# A nanobody on a mixed greasy and charged helical surface

## The site and the starting design

How does a small binder hold a surface where greasy and charged side chains sit side by side? The target, a periplasmic heavy metal sensor from unclassified Gemmatimonadota, poses that problem. Its site is helical. One stretch offers K17, S20, I21, H24, Y25 and E28, and another offers R52, D55, D56, A59 and V60. A binder must cover the apolar patches without burying a charge that lacks a partner.

Target sequence: MELLFRDITLTPAQQAKVDSIQAHYRSERPSFTPGTPPDSATRDKIRALFQRERDDLRAVLTPDQQKTFDRNVEEMRQRRPGGGS

The binder is a nanobody, numbered sequentially along its chain.

Starting nanobody sequence: QVQLVESGGGLVQAGGSLRLSCAASERISSLGAIGWFRQAPGKEREFVAAINIILQEIDYADSVKGRFTISRDNNKNTISLQMNSLKPEDTAVYYCAADRSPAGFRLGRSDNHWGQGTQVTVSS

In the starting design, CDR2 residues I54 and L55 lie against the first stretch, and E57 forms a salt bridge with target K17. CDR3 residues R100 to A103 meet target R52 and D56. All structures and outcomes here are computed by a structure prediction model; no assay has measured them.

## CDR2 and CDR1 along K17 to E28

Q: L55, in CDR2, packs against target K17 and I21. What does the substitution L to F at position 55 do?

A: Predicted affinity decreases sharply, and the best design so far stays as it is. The model no longer places F55 with confidence, so there are no new contacts to read. The larger, flat aromatic ring may simply not fit where leucine does.

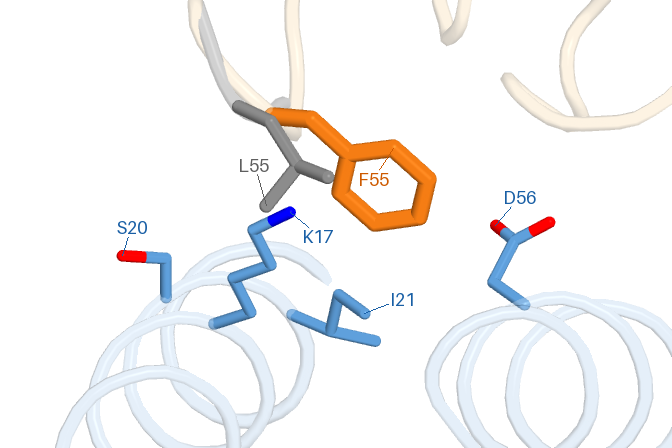
L to F at position 55, laid onto the earlier design's pose, with the old side chain in gray, the new one in orange and target K17, S20, I21 and D56 in blue. In every panel, a dashed line is a polar contact in that particular model; some don't hold up in repeat predictions, and the text doesn't count them.

Q: Next to it, I54 packs against target I21, H24 and Y25. What follows from I to L at position 54?

A: This design is much less likely to bind, by the model, and is not carried forward. Its binding pose is too uncertain to assign contacts to L54. Both side chains are apolar and equal in size, so the difference may lie in where they branch.

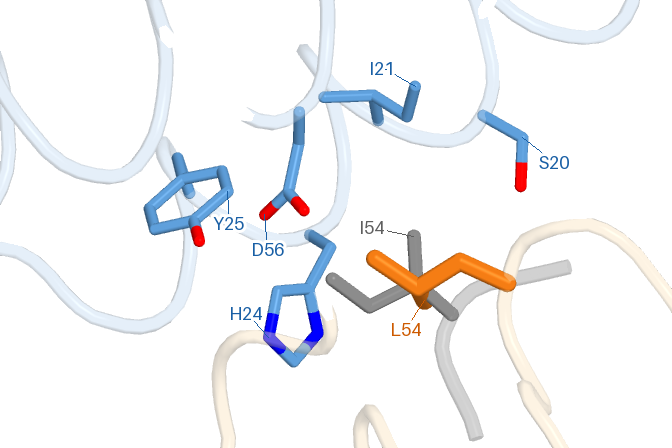
I to L at position 54, with target S20, I21, H24, Y25 and D56.

Q: S30, in CDR1, only grazes target H24 and E28. How does the design respond to S to N at position 30?

A: The modelled interaction holds at about the same strength, so the best design so far is unchanged. N30 makes no lasting contact with the target. A residue that contributed little has probably been exchanged for another that contributes little.

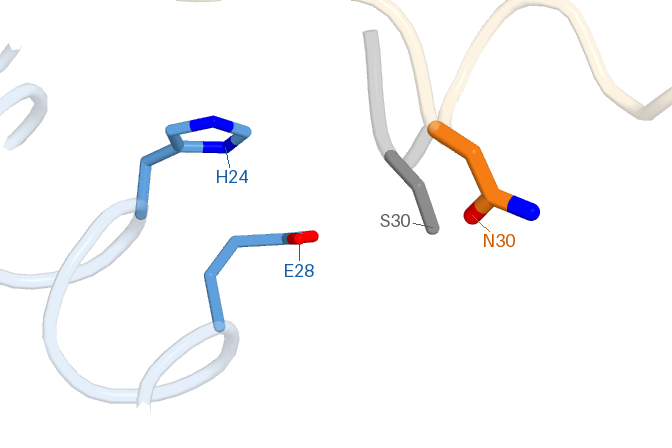
S to N at position 30, with target H24 and E28.

Q: Two substitutions come together here: S to R at position 30, and R to H at position 100. S30 has its slight contact with target H24 and E28, while R100, in CDR3, packs against target R52. What is their joint effect?

A: Predicted affinity barely moves, and neither substitution is kept. R30 now forms a salt bridge with target E28, and H100 still packs against R52. The new charge pair brings no overall gain, perhaps because it lies at the margin of the interface, but the pair of changes cannot be separated.

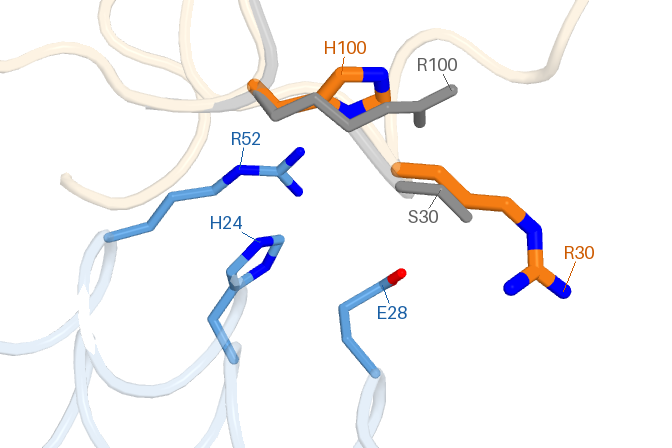
S to R at position 30 and R to H at position 100, with target H24, E28 and R52.

## CDR3 at D56, with the CDR1 and CDR2 contacts

Q: P102, in CDR3, packs against target D56. What does P to E at position 102 change?

A: The modelled interaction gets far weaker, and P102 stays. No reliable placement remains for E102. Glutamate brings a negative charge towards the negative D56, and that repulsion is a likely reason.

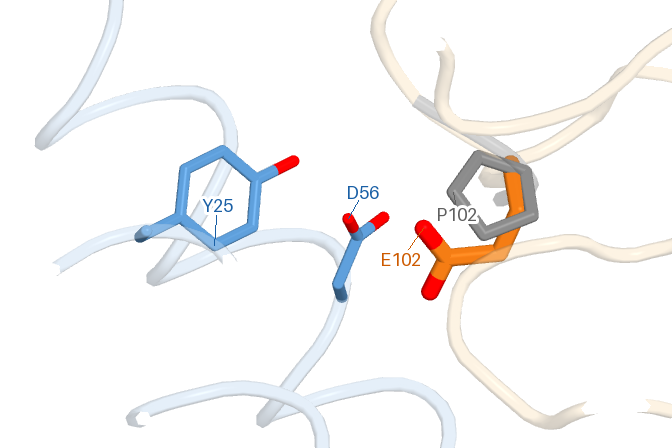
P to E at position 102, laid onto the earlier design's pose, with target Y25 and D56.

Q: What if P to L at position 102 is joined by L to V at position 31? P102 rests on target D56, and L31, in CDR1, has only a faint contact with target H24.

A: The design is far less likely to bind, by the model, and both substitutions are dropped. Neither V31 nor L102 has a dependable position against the target. With two changes at once and no trustworthy contacts, the cause stays open.

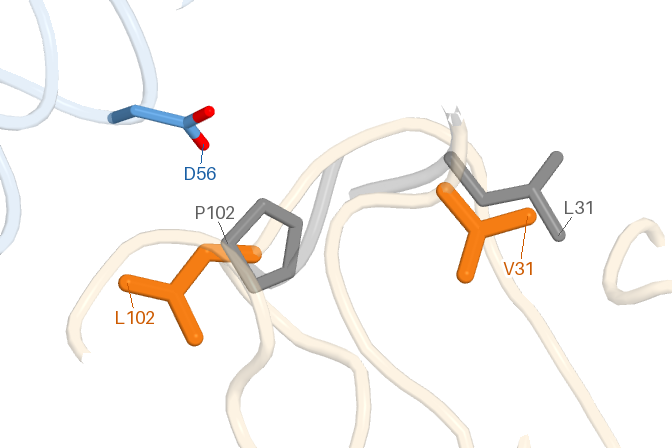
P to L at position 102 and L to V at position 31, with target D56.

Q: I54 sits among target I21, H24 and Y25. How does a charged side chain fare there, with I to E at position 54?

A: Predicted affinity falls steeply, and I54 remains in the best design so far. The model finds no trustworthy position for E54. Placing a negative charge against an apolar patch probably costs more than it returns.

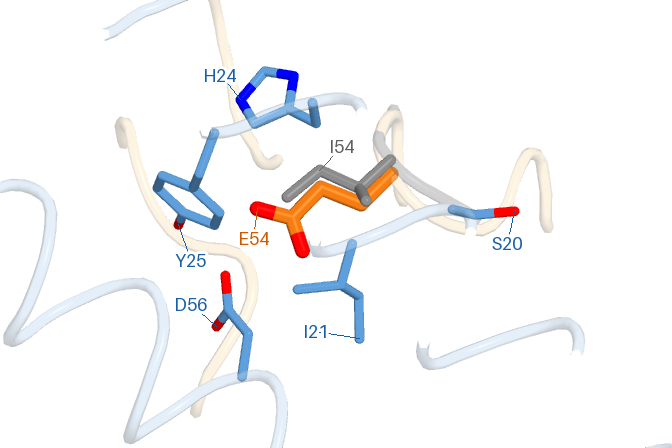
I to E at position 54, laid onto the earlier design's pose, with target S20, I21, H24, Y25 and D56.

Q: S to N at position 30 and P to E at position 102 now appear in one design. S30 lightly touches target H24 and E28, and P102 packs against target D56. What does the combination do?

A: The modelled interaction becomes much weaker, and the best design so far stands. Neither N30 nor E102 can be placed with any certainty. The result matches E102 alone, so like charge near D56 again offers a plausible reason.

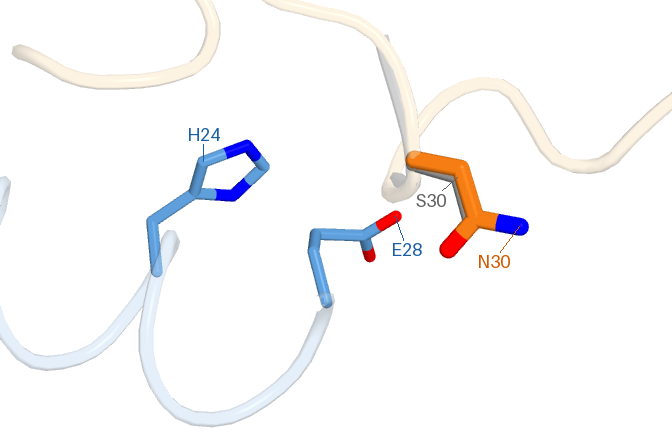
S to N at position 30, laid onto the earlier design's pose, with target H24 and E28.

Q: Two neighbours in CDR3 change together: R to Y at position 100 and S to T at position 101. R100 packs against target R52; S101 does too, and also hydrogen-bonds to target D56. What happens?

A: This design is less likely to bind, by the model, a plain loss rather than a collapse, and it is set aside. Y100 still packs against R52, and T101 keeps both the packing and the hydrogen bond. The listed contacts therefore do not explain the drop, nor show which substitution is responsible.

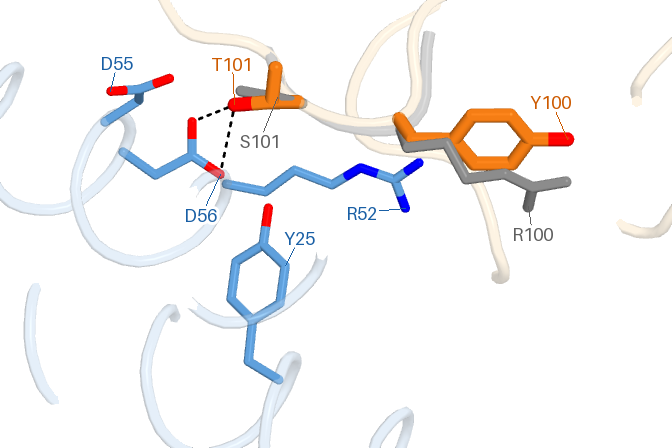
S to T at position 101 and R to Y at position 100, with target Y25, R52, D55 and D56.

Q: L55 covers target K17 and I21. What does a polar side chain do there, with L to N at position 55?

A: Predicted affinity drops heavily, and L55 is retained. N55 has no well-defined place in the model. Asparagine is smaller and polar, so it likely gives up the apolar cover that leucine offers I21.

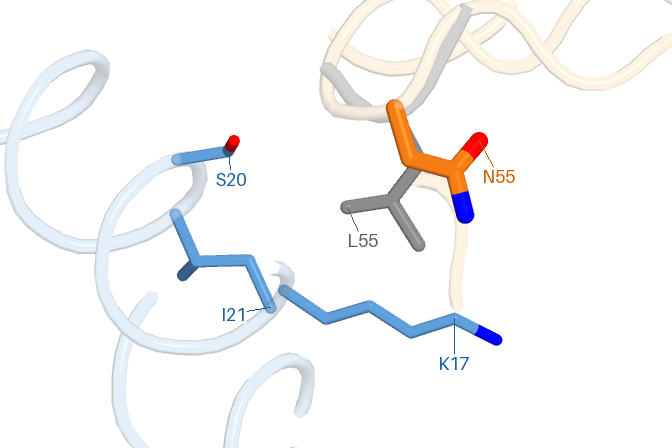
L to N at position 55, laid onto the earlier design's pose, with target K17, S20 and I21.

## CDR3 between I21, R52 and D56

Q: S to G at position 29 and P to F at position 102 arrive together. S29, in CDR1, grazes target H24, while P102 packs against target D56. How does this pair fare?

A: The modelled interaction gets much stronger, and both substitutions are carried forward in a new best design so far. F102 packs against I21 as well as D56, and its backbone hydrogen-bonds to D56. G29 still only brushes H24. Elsewhere, binder R27 gains a salt bridge with target E28, S101 loses its hydrogen bond to D56, and R100 sits near the like-charged R52. The wider apolar contact of F102 is a likely contributor, but the two substitutions are not separated.

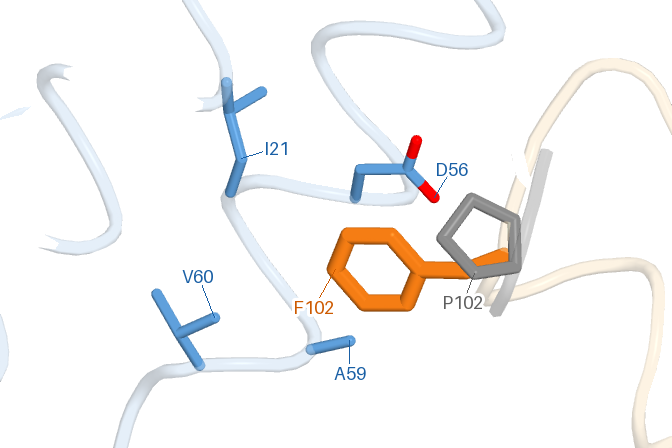
P to F at position 102, with target I21, D56, A59 and V60.

Q: F102 now packs against target I21 and D56, with a backbone hydrogen bond to D56. What does one added hydroxyl do, in F to Y at position 102?

A: The design becomes far less likely to bind, by the model, and F102 is kept. Y102 retains the backbone hydrogen bond but loses the packing, and the salt bridge between binder R27 and target E28 disappears too. The polar hydroxyl may be poorly suited to this largely apolar contact.

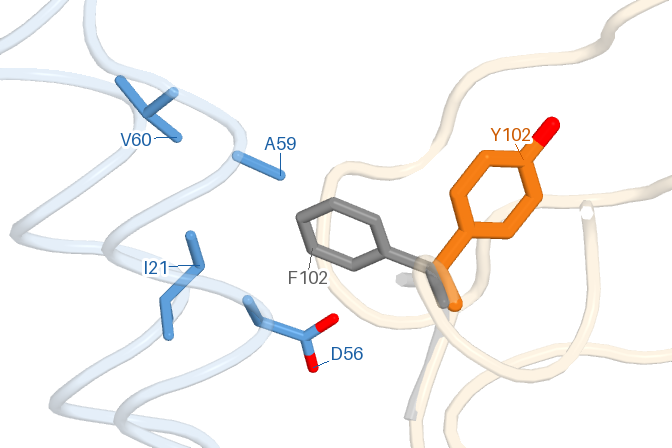
F to Y at position 102, with target I21, D56, A59 and V60.

Q: I54 still packs against target I21, H24 and Y25. What comes of I to Q at position 54, a polar side chain without charge?

A: Predicted affinity decreases greatly, so the isoleucine stays. Q54 cannot be positioned with confidence. Its polar end probably suits the apolar patch poorly, even with no charge involved.

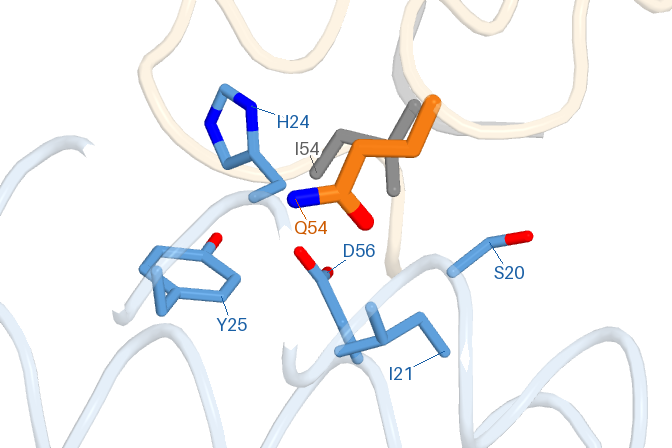
I to Q at position 54, laid onto the earlier design's pose, with target S20, I21, H24, Y25 and D56.

Q: R100 packs against target R52 although both carry positive charge, and its backbone hydrogen-bonds to target Y25. What does R to Y at position 100 do in this setting?

A: The modelled interaction gets stronger, a plain gain, and Y100 joins G29 and F102 in the new best design so far. Y100 keeps the backbone hydrogen bond and the packing against R52. Losing the like charge is a likely reason. The earlier loss with Y100 came alongside T101 and without G29 and F102, so the two results need not conflict.

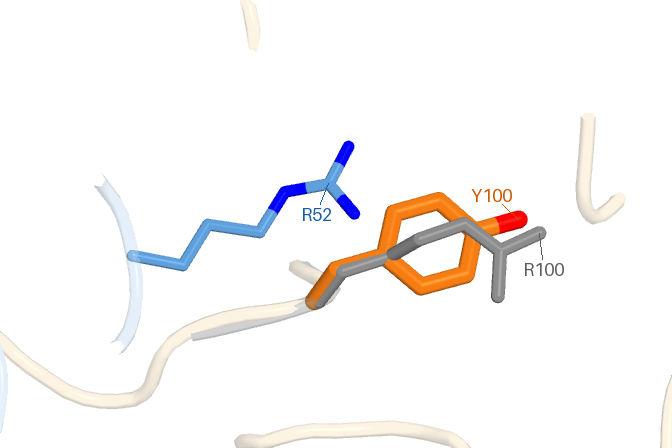
R to Y at position 100, with target R52.

Q: L55 lies on target K17 and I21. What happens with L to K at position 55?

A: The design is much less likely to bind, by the model, and L55 stays. There is no settled position for K55. A second positive charge close to K17 probably repels it, and the apolar leucine is gone.

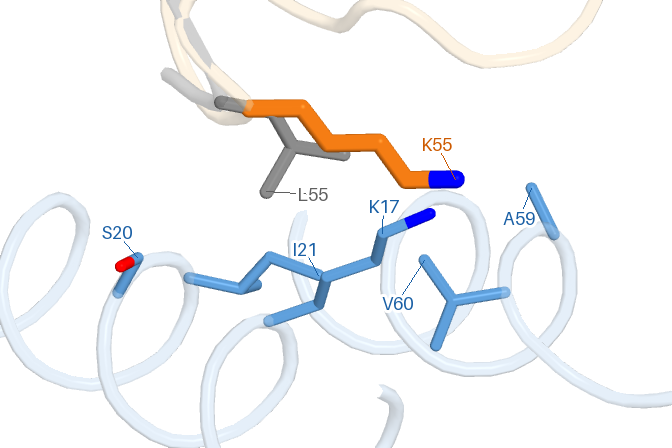
L to K at position 55, laid onto the earlier design's pose, with target K17, S20, I21, A59 and V60.

## CDR3 along D55 to V60

Q: A103, in CDR3, packs against target D55, and its backbone hydrogen-bonds to target D56. How does A to H at position 103 compare?

A: Predicted affinity is essentially unchanged, and A103 is retained. H103 makes the same two contacts as alanine. The larger ring seems to be tolerated without adding anything, which fits the level result.

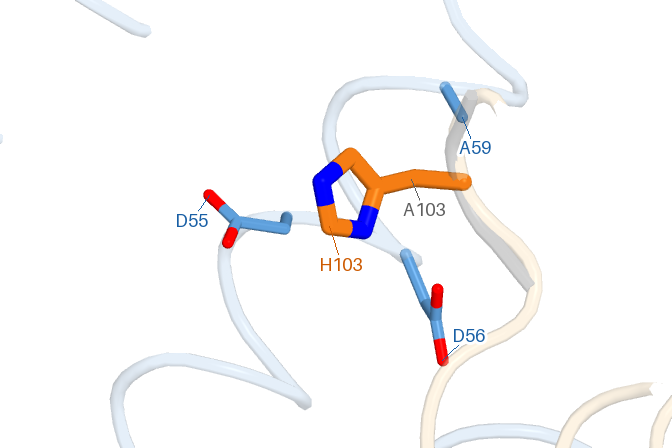
A to H at position 103, with target D55, D56 and A59.

Q: At the same place, with the same contacts to target D55 and D56, what does A to N at position 103 do?

A: The modelled interaction weakens severely, and alanine stays. N103 keeps both contacts and adds packing against A59, while S101 regains a hydrogen bond to D56. However, F102 loses its packing against V60. That lost apolar contact may matter more than the gains, though it hardly seems enough to explain so large a fall.

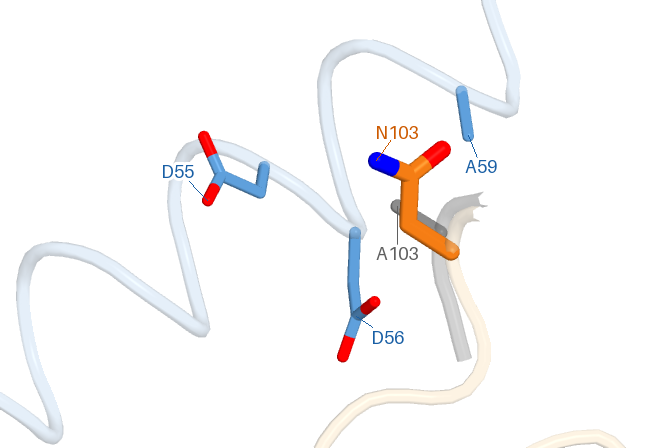
A to N at position 103, with target D55, D56 and A59.

Q: I to L at position 54 returns, now in a binder that carries G29, Y100 and F102. I54 packs against target I21, H24 and Y25 as before. Does the new setting matter?

A: Predicted affinity again falls by a large margin, and I54 remains. This time L54 is placed and touches the same three residues. The contacts do not account for the loss; a subtler mismatch in side-chain shape is possible.

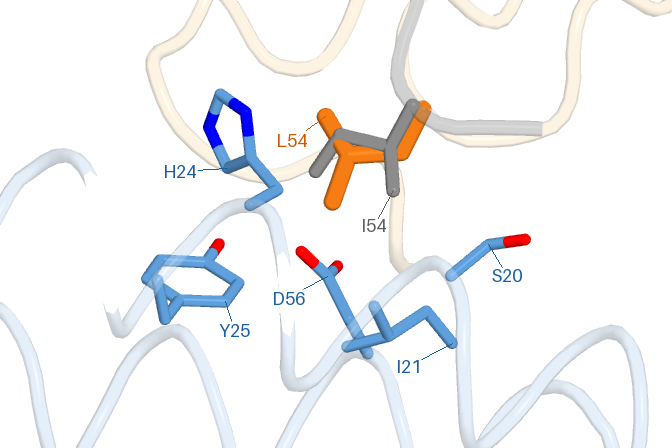
I to L at position 54, with target S20, I21, H24, Y25 and D56.

Q: F102 packs against target I21, D56 and V60, and its backbone hydrogen-bonds to D56. What does F to N at position 102 do?

A: The design is far less likely to bind, by the model, and F102 is kept. N102 holds the backbone hydrogen bond and adds another to D56, and S101 also bonds to D56. All the packing by residue 102 is lost. Extra polar contacts apparently do not replace the apolar cover.

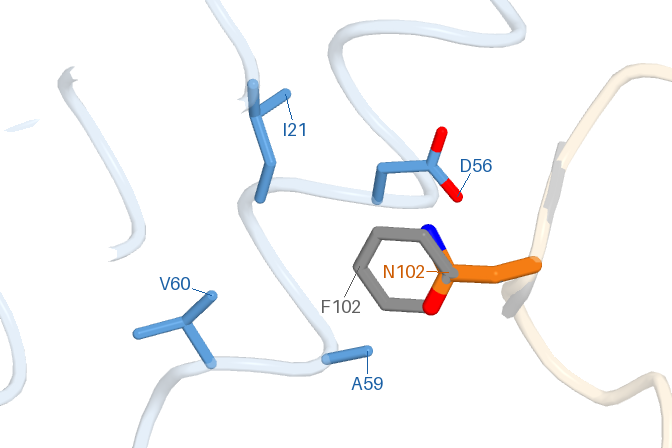
F to N at position 102, with target I21, D56, A59 and V60.

The overall best design is therefore the one carrying G29, Y100 and F102, and its predicted affinity is far higher than that of the starting design.

Final nanobody sequence: QVQLVESGGGLVQAGGSLRLSCAASERIGSLGAIGWFRQAPGKEREFVAAINIILQEIDYADSVKGRFTISRDNNKNTISLQMNSLKPEDTAVYYCAADYSFAGFRLGRSDNHWGQGTQVTVSS

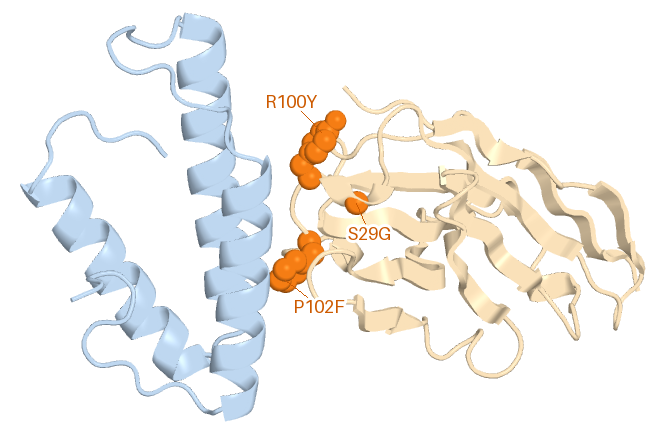
The whole final complex, with the target in pale blue, the binder in pale orange and the side chains that differ from the start as orange spheres.

## What this target wants from a binder

The predictions favor an apolar core with charges matched around it. At binder position 54, they favor isoleucine against target I21, H24 and Y25: leucine, glutamine and glutamate all fare much worse. At position 55, they favor leucine over K17 and I21, while phenylalanine, asparagine and lysine all lose heavily.

At position 102, the predictions favor phenylalanine, which reaches I21, D56 and V60. Its arrival coincided with G29, so its exact share is unknown, but tyrosine and asparagine both do badly in its place. Glutamate, facing D56, is best avoided.

At position 100, an uncharged aromatic is favored beside R52, at least once G29 and F102 are present. At position 103, alanine serves well and histidine matches it, but asparagine does not. Position 30 looks permissive: asparagine there changes little, and even an added salt bridge to E28 brought no clear gain, although R100 changed at the same time.

The final model also keeps two charge pairs, binder R27 with target E28 and binder E57 with target K17. Neither binder residue was varied, so keeping them is a cautious choice rather than a demonstrated need. Overall, the predictions favor well-fitted apolar side chains over extra polar contacts, and warn against placing like charges together.